# Fitting a nanobody to the strands of a Lokiarchaeota Sm protein

An exposed β-strand poses a mixed chemical problem. Its backbone offers hydrogen bonds that demand precise alignment, while the surrounding side chains can put greasy and charged groups side by side. That was the situation on this Sm domain-containing protein from Candidatus Lokiarchaeota, and the binder was a nanobody (VHH).

Target sequence: MSNQNNRNKNPLNILQAAQNSQILLRLKDGTEYRGLLKEIDAYMNMILENCTELMEGSPVAKYSEIFIRGNNLLFIKPDASQIM

Starting nanobody: EVQLVESGGGLVQPGGSLRLSCAASGFTLSDVLAIHWVRRAPGKGEELVARISLIFGTTYYADSVKGRFTISADISKNTAYLQMNSLRVEDTAVYYCARQLLGDVTVLSPEYADHWGQGTLVTVSS

In silico complex, binder last:
């Protein structure tokens, strides 16, 4: 199968299709980040832009650009709350 | 011993070019998250000039240098570079390179760099 035909079935392609979209992620320590997914690789390493850090649901900091190592990731999902 | 050594500074006329080098020893550039170039001019604070992410190969440039400066890295030579073209008097500064290591969660900012070179002076003057 060509790479184009497998885009939605390949987990990396699903994550790369989320580039330049607003996401919410949670780390294993419970910290959450909302931001624009700028970069992601096959190891789930990510760069988020215009990022809000959340602790127990409450915003605690903002960063212009943050790197998240993939091994700390609990989950990642689209963030419809940031779509205006 | 971890070292970053900047070189390539000097005196140049407006409109000229210089290429700065940041030679790394005691570690490999493949192990870092980012290399930053930061400058300090007389009477000004520190300014982030450019950054390269070594994980993704992506770059950032300050608006004041965009289109004129190019950051790059050569892993085989363990060296980062700043190509500076169309230099202006206001580019006069001491230029520092700084490494930023991979962490679990890391803000991409020279504020969180753990090692800095000693700097190289660039003077742009007629």
């Amino acid at each position: 199968m060509s790479n184009q035909n497998n885009r939605n079935k390949n987990p990396l392609n699903i994550l790369q299709a989320a580039q330049n979209s607003q996401i919410l992620l949670r780390l294993k320590d419970g910290t959450e980040y909302r931001g624009l997914l700028k970069e992601i690789d096959a190891y789930m390493n990510m760069i988020l832009e215009n990022c809000t850090e959340l602790m127990e649901g409450s915003p605690v900091a903002k960063y212009s650009e943050i790197f998240i190592r993939g091994n700390n990731l609990l989950f990642i999902k689209p963030d419809a709350s940031q779509i205006m | 011993e971890v070292q970053l050594v900047e070189s390539g500074g000097g005196l140049v006329q407006p409109g000229g070019s210089l290429r700065l080098s940041c030679a790394a020893s005691g570690f490999t550039l493949s192990d870092v998250l980012a290399i930053h170039w930061v400058r300090r001019a007389p009477g000004k604070g520190e300014e982030l000039v450019a950054r390269i992410s070594l994980i993704f190969g992506t770059t950032y440039y300050a608006d004041s240098v965009k289109g004129r400066f190019t950051i790059s890295a050569d892993i085989s030579k363990n060296t980062a570079y700043l190509q500076m073209n169309s230099l202006r008097v206001e580019d006069t500064a001491v230029y520092y390179c700084a490494r930023q290591l991979l962490g679990d969660v890391t803000v991409l900012s020279p504020e969180y760099a753990d090692h800095w070179g000693q700097g190289t002076l660039v003077t742009v003057s007629s």

Every structure and binding effect described here was computed, and none was measured. Residues are numbered sequentially along each chain, not by an antibody scheme.

In the starting model, CDR3 ran alongside target residues Glu65 to Arg69, while CDR2 faced target Glu39 to Ile47. Each round edited the incumbent, meaning the best nanobody so far, and was ranked against it.

## Round 1: T28S+L108V

T28S+L108V was predicted to be neutral. Binder position 28, in CDR1, had no stable target contact as either residue. In CDR3, Val108 kept leucine's backbone hydrogen bond to target Glu65 and still lay against target Glu65, Ile66 and Phe67, so the shorter side chain apparently sufficed. The start remained the incumbent.

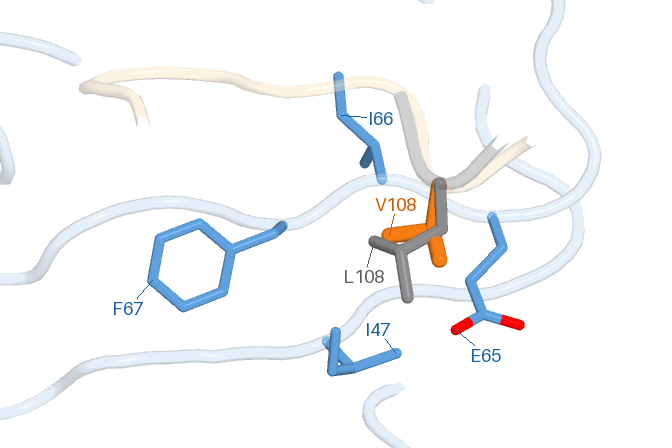
L108V beside target Ile47, Glu65, Ile66 and Phe67, with the old side chain gray, the new one orange and target residues blue. Each close-up shows one of several predicted models, with close polar atoms joined by dashes; the text counts only contacts that most of the models share.

## Round 2: I55L+L101I

With I55L+L101I, predicted affinity stayed about level. In CDR2, Ile55 had grazed target Asp41, whereas Leu55 rested on target Phe67. CDR3 position 101 made no lasting contact either way. Both swaps preserved size and hydrophobicity, and neither was kept.

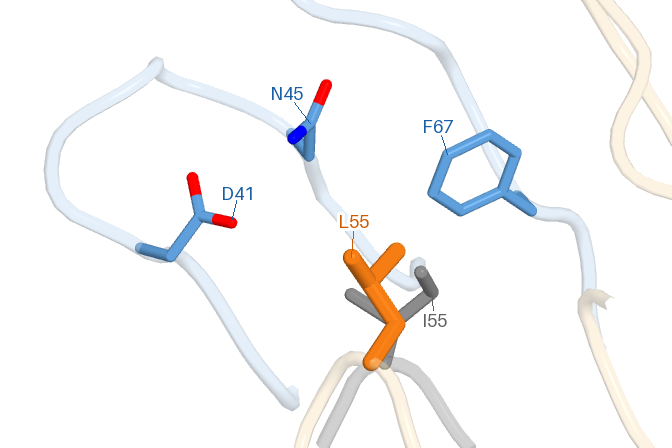
I55L with target Asp41, Asn45 and Phe67.

## Round 3: L33Q+L108V

L33Q+L108V ranked far better and became the incumbent. In CDR1, Gln33 gave up leucine's contact with target Phe67, while binder Val108 retained its predecessor's partners.

CDR2 contacts shifted too. Binder Arg51 now leaned on target Glu65, binder Ser53 hydrogen-bonded to that glutamate, and binder Ile55 reached target Asn45. Meanwhile, binder Phe56 and Thr58 lost their packing against target Phe67 and Glu39, respectively. The loop may have settled more favorably, but the contacts do not clearly explain so large a gain, and neither edit was tested alone.

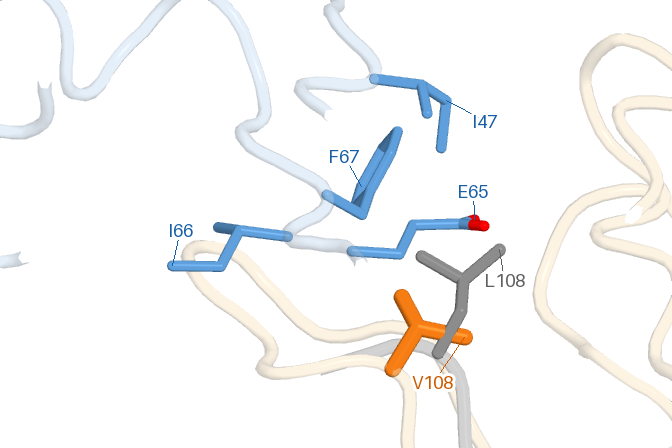
L108V with target Ile47, Glu65, Ile66 and Phe67.

## Round 4: V108I

V108I ranked about the same, so valine stayed. Binder Ile108 held the backbone bond to target Glu65 and still touched target Phe67, though no longer Ile66. The hydrogen bond from binder Ser53 to target Glu65 also disappeared, suggesting that it contributed little.

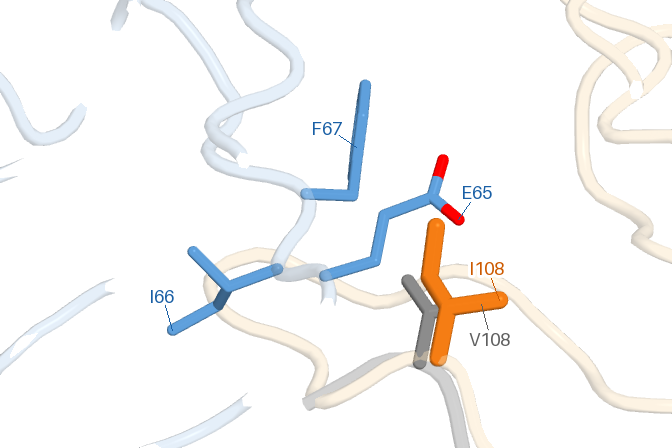
V108I with target Glu65, Ile66 and Phe67.

## Round 5: F56N+T59N

Predicted affinity fell sharply with F56N+T59N, and the pair was dropped. In CDR2, Phe56 had covered target Glu39, Ile40, Asp41, Asn45, Met46 and Ile47, whereas binder Thr59 had no consistent partner. The variant could not be placed reliably on the target. Losing the ring seemed the likelier cause, although this pair could not establish that.

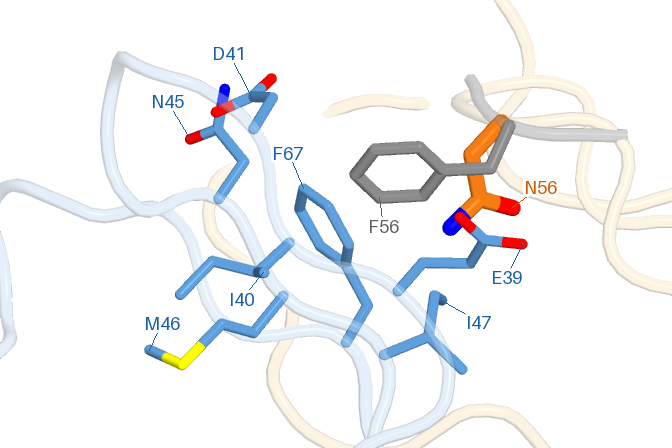
F56N laid onto the incumbent's pose, with target Glu39 to Asp41, Asn45 to Ile47 and Phe67.

## Round 6: F56N

F56N alone ranked far worse and was discarded. Again no dependable binding mode emerged, so this edit was sufficient without T59N. A small polar amide presumably could not replace a broad ring lying across neighboring target strands.

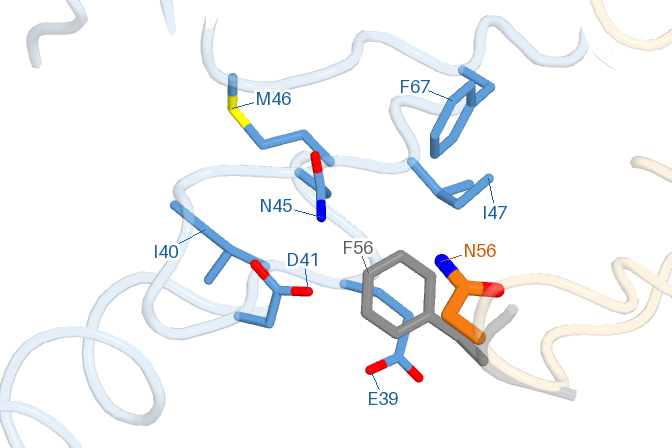
F56N superimposed on the incumbent's pose, near target Glu39, Asp41, Asn45 and Ile47.

## Round 7: F56V

F56V was predicted to be strongly deleterious, and phenylalanine stayed. Binder Val56 still touched target Glu39, Asp41, Asn45 and Ile47, but no longer reached Ile40 or Met46. Hydrophobicity alone therefore seemed insufficient, and the ring's reach and flat face probably mattered.

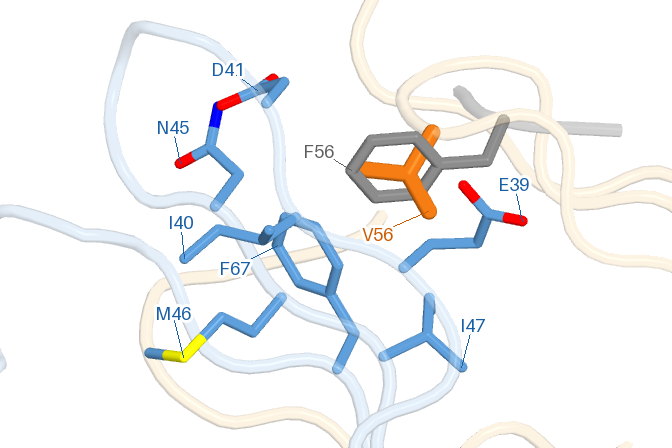
F56V with target Glu39 to Asp41, Asn45 to Ile47 and Phe67.

## Round 8: F56H+T58R

The F56H+T58R variant ranked far worse and was set aside. Binder Thr58 had only skimmed target Lys38, Glu39, Ile47 and Glu49. Arginine might in principle pair with those glutamates, but no trustworthy pose resulted. Histidine is smaller and more polar than phenylalanine, which fits the other losses at binder position 56, though arginine may have contributed.

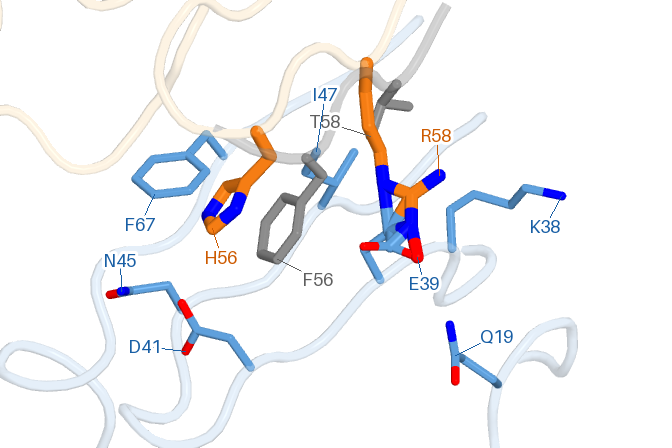
F56H+T58R with target residues including Lys38, Glu39, Asp41, Asn45 and Ile47.

## Round 9: S53D+V105T

S53D+V105T lowered predicted affinity steeply, leaving the incumbent in place. Binder Ser53 had hydrogen-bonded to target Glu65, and Val105 in CDR3 had touched target Leu27 and Asn72. The variant's placement was uncertain. Aspartate could have repelled the glutamate, and threonine could have put a hydroxyl in partly nonpolar surroundings, but these effects were not separated.

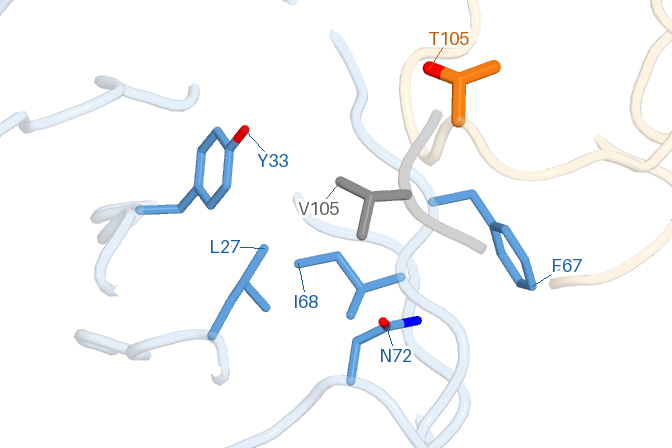
V105T laid onto the incumbent's pose, with target Leu27, Tyr33, Phe67, Ile68 and Asn72.

## Round 10: I55L+V108L

I55L+V108L left the ranking essentially unchanged and was not kept. Binder Leu55 met target Asn45 and Phe67, just as isoleucine had. Binder Leu108 preserved the backbone bond to target Glu65 while trading target Ile66 for Ile47. Both positions appeared to tolerate some variation in aliphatic shape.

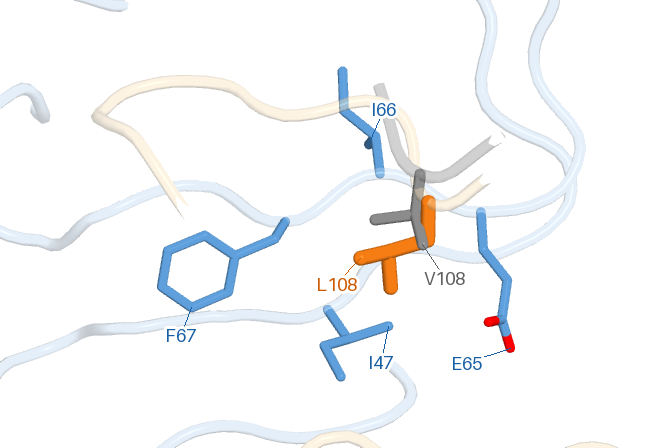
V108L with target Ile47, Glu65, Ile66 and Phe67.

## Round 11: A34G+I55L

For A34G+I55L, the prediction was a large fall in affinity, and the incumbent stood. The model gave no credible complex. I55L had been tolerated in other pairings, which casts suspicion on A34G without isolating it. Ala34, in CDR1, had no persistent target contact, so glycine may have acted indirectly by loosening the nanobody's own structure.

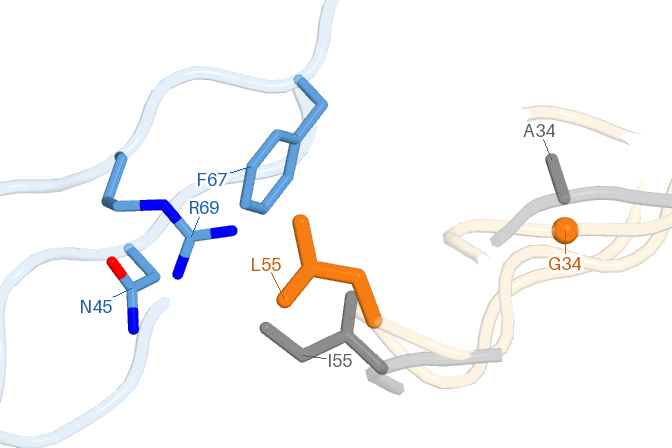
A34G+I55L overlaid on the incumbent's pose, with target Asn45, Phe67 and Arg69.

## Round 12: I55R

I55R ranked worse and was rejected. Binder Arg55 kept contact with target Phe67, but lost target Asn45 and brought its positive charge close to target Arg69. Repulsion between the arginines is a plausible reason.

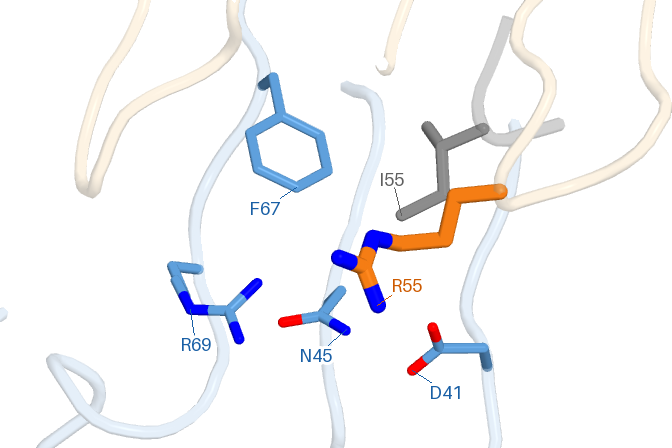
I55R with target Asp41, Asn45, Phe67 and Arg69.

## Round 13: G103A+D104A

Predicted affinity fell with G103A+D104A, so neither CDR3 edit was retained. Binder position 103 only brushed target Phe67 and Arg69, before and after. Binder Ala104 kept the backbone hydrogen bond to target Arg69 but could not form aspartate's salt bridge with it. That lost charge pair may explain the decline, as might the loss of glycine's backbone freedom.

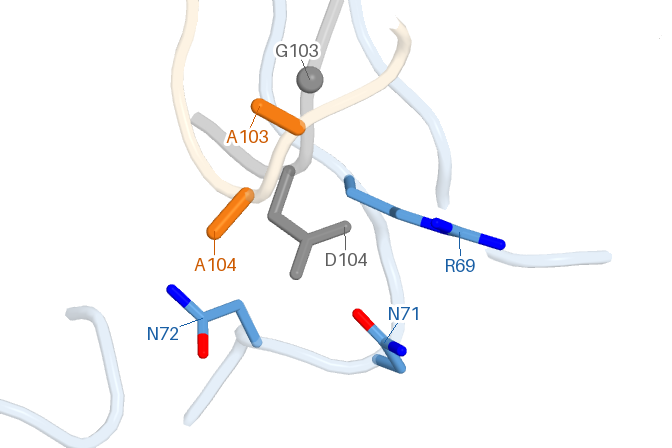
G103A+D104A with target Arg69, Asn71 and Asn72.

## Round 14: V108N

V108N ranked far worse, and valine was retained. Binder Val108 had paired its backbone with target Glu65 and nestled against target Ile66 and Phe67, but the asparagine variant found no convincing pose. Since leucine, valine and isoleucine had all served here, the backbone pairing probably needed a nonpolar side chain alongside it.

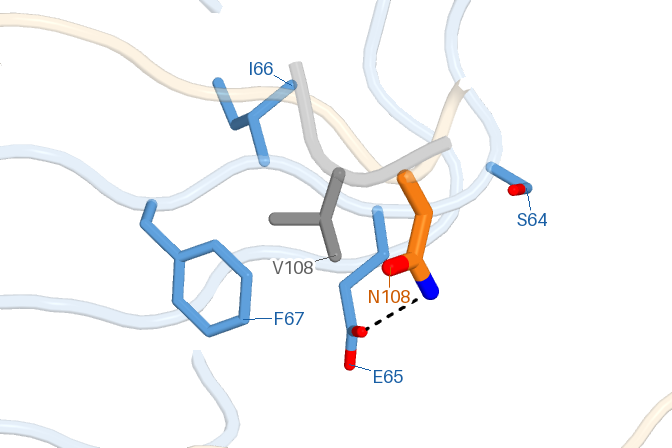
V108N with target Ser64, Glu65, Ile66 and Phe67.

## Round 15: S53L

S53L was predicted to be beneficial and gave the new incumbent. This CDR2 position exchanged a hydrogen bond to target Glu65 for nonpolar contact with target Ile47. Binder Phe56 also regained target Phe67, and binder Val105 shifted from target Leu27 to Ile68. A surface hydrogen bond competes with water, so covering hydrophobic surface was plausibly the better bargain.

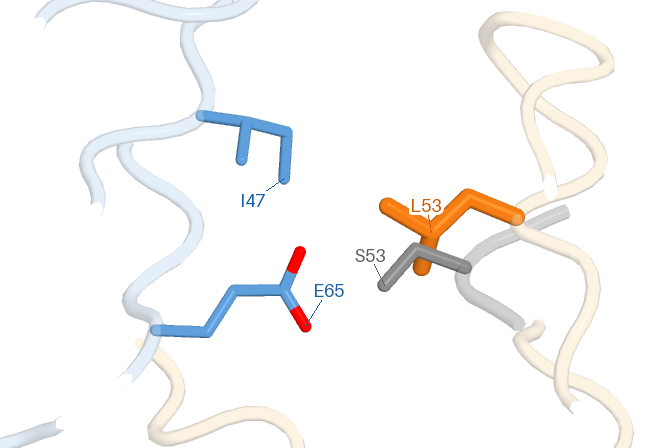
S53L with target Ile47 and Glu65.

## Round 16: I55S+V105T

I55S+V105T brought a steep drop in predicted affinity and was discarded. Binder Ile55 had rested against target Asn45 and Phe67, and binder Val105 against target Tyr33 and Ile68. With hydroxyls at both positions, the nanobody could not be docked with confidence. Both variants containing V105T thus fared badly, but each carried another plausible cause.

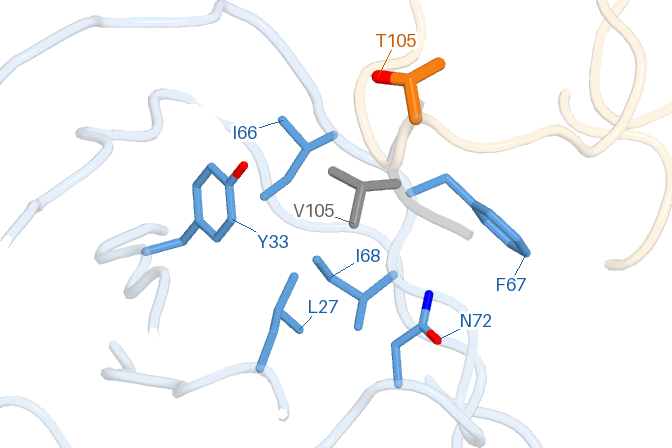
V105T with target Leu27, Tyr33, Ile66, Phe67, Ile68 and Asn72.

## Round 17: L53N

L53N ranked far worse, so leucine stayed. Binder Asn53 restored a hydrogen bond to target Glu65 but gave up target Ile47, and binder Ile55 lost target Asn45. Serine and asparagine had now both made this bond and both ranked below leucine, supporting a preference for nonpolar packing.

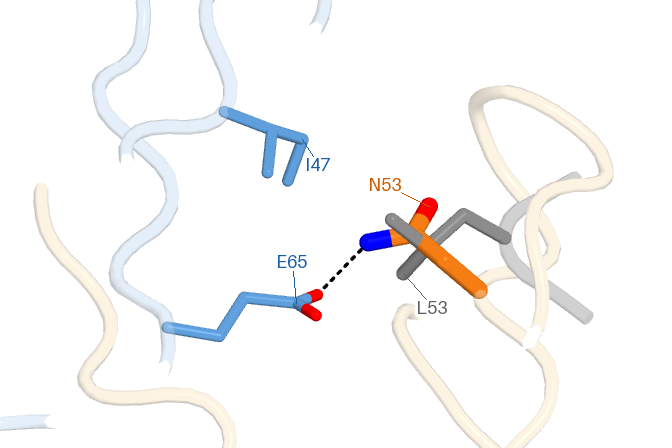
L53N with target Ile47 and Glu65.

## Round 18: Q33L+T106V

With Q33L+T106V, predicted affinity rose, and both edits were kept. Binder Leu33 returned to target Phe67. In CDR3, Val106 preserved threonine's backbone bond to that residue and also pressed against it. Binder Val105 and Val108 gained target Ile66, although the former lost target Tyr33.

A more hydrophobic enclosure for target Phe67 could explain the gain, but neither edit can be credited alone. The result also cautions against reading round 3 as a general preference for glutamine at binder position 33.

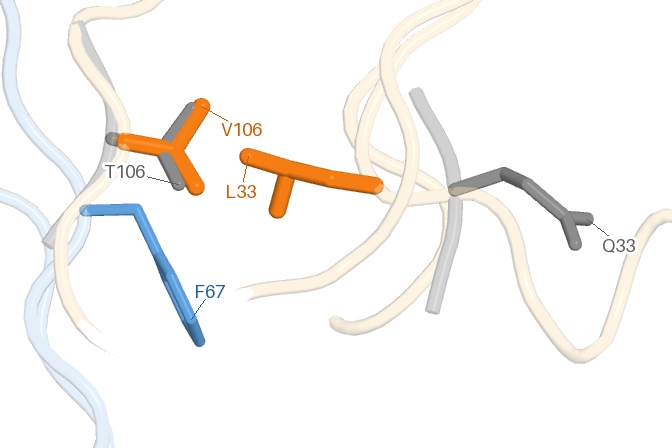
Q33L+T106V with target Phe67.

## What this target wants from a binder

The round 18 design was the best overall and ranked far better than the start, with a confidently modelled interface. Its net edits were S53L+T106V+L108V.

Final nanobody: EVQLVESGGGLVQPGGSLRLSCAASGFTLSDVLAIHWVRRAPGKGEELVARILLIFGTTYYADSVKGRFTISADISKNTAYLQMNSLRVEDTAVYYCARQLLGDVVVVSPEYADHWGQGTLVTVSS

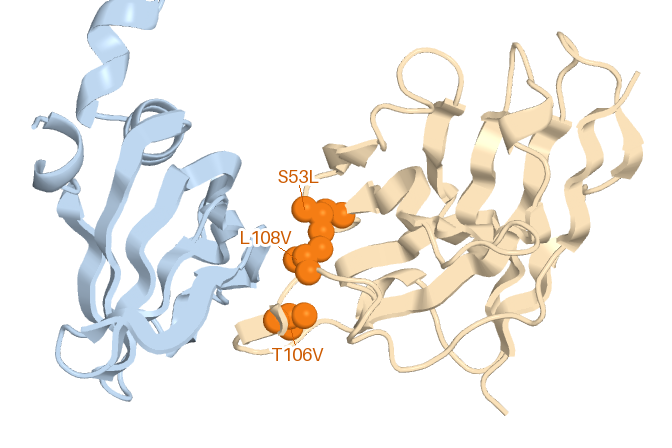
The final complex, with the target pale blue, the binder pale orange and side chains that differ from the start as orange spheres.

The predictions favored a CDR3 that paired its backbone with the target strand, through binder positions 104, 106 and 108 opposite target Arg69, Phe67 and Glu65. Binder Asp104 added a salt bridge to target Arg69, and valines at binder positions 105 to 108 covered target Tyr63, Ile66, Phe67 and Ile68. Binder position 108 also accepted leucine or isoleucine.

In CDR2, they favored phenylalanine at 56, spread across the target's strands, leucine at 53 against target Ile47, and isoleucine or leucine at 55. Binder Arg51 formed a salt bridge with target Glu65, though it was never varied.

Single edits argued against asparagine at binder positions 53, 56 and 108, a small aliphatic residue at 56, and a positive charge at 55. Paired edits added more tentative warnings against polarity at binder position 105, glycine at 34 and loss of the acid at 104. Overall, the models preferred backbone hydrogen bonds surrounded by well-fitted nonpolar side chains, with charged groups placed opposite complementary target charges.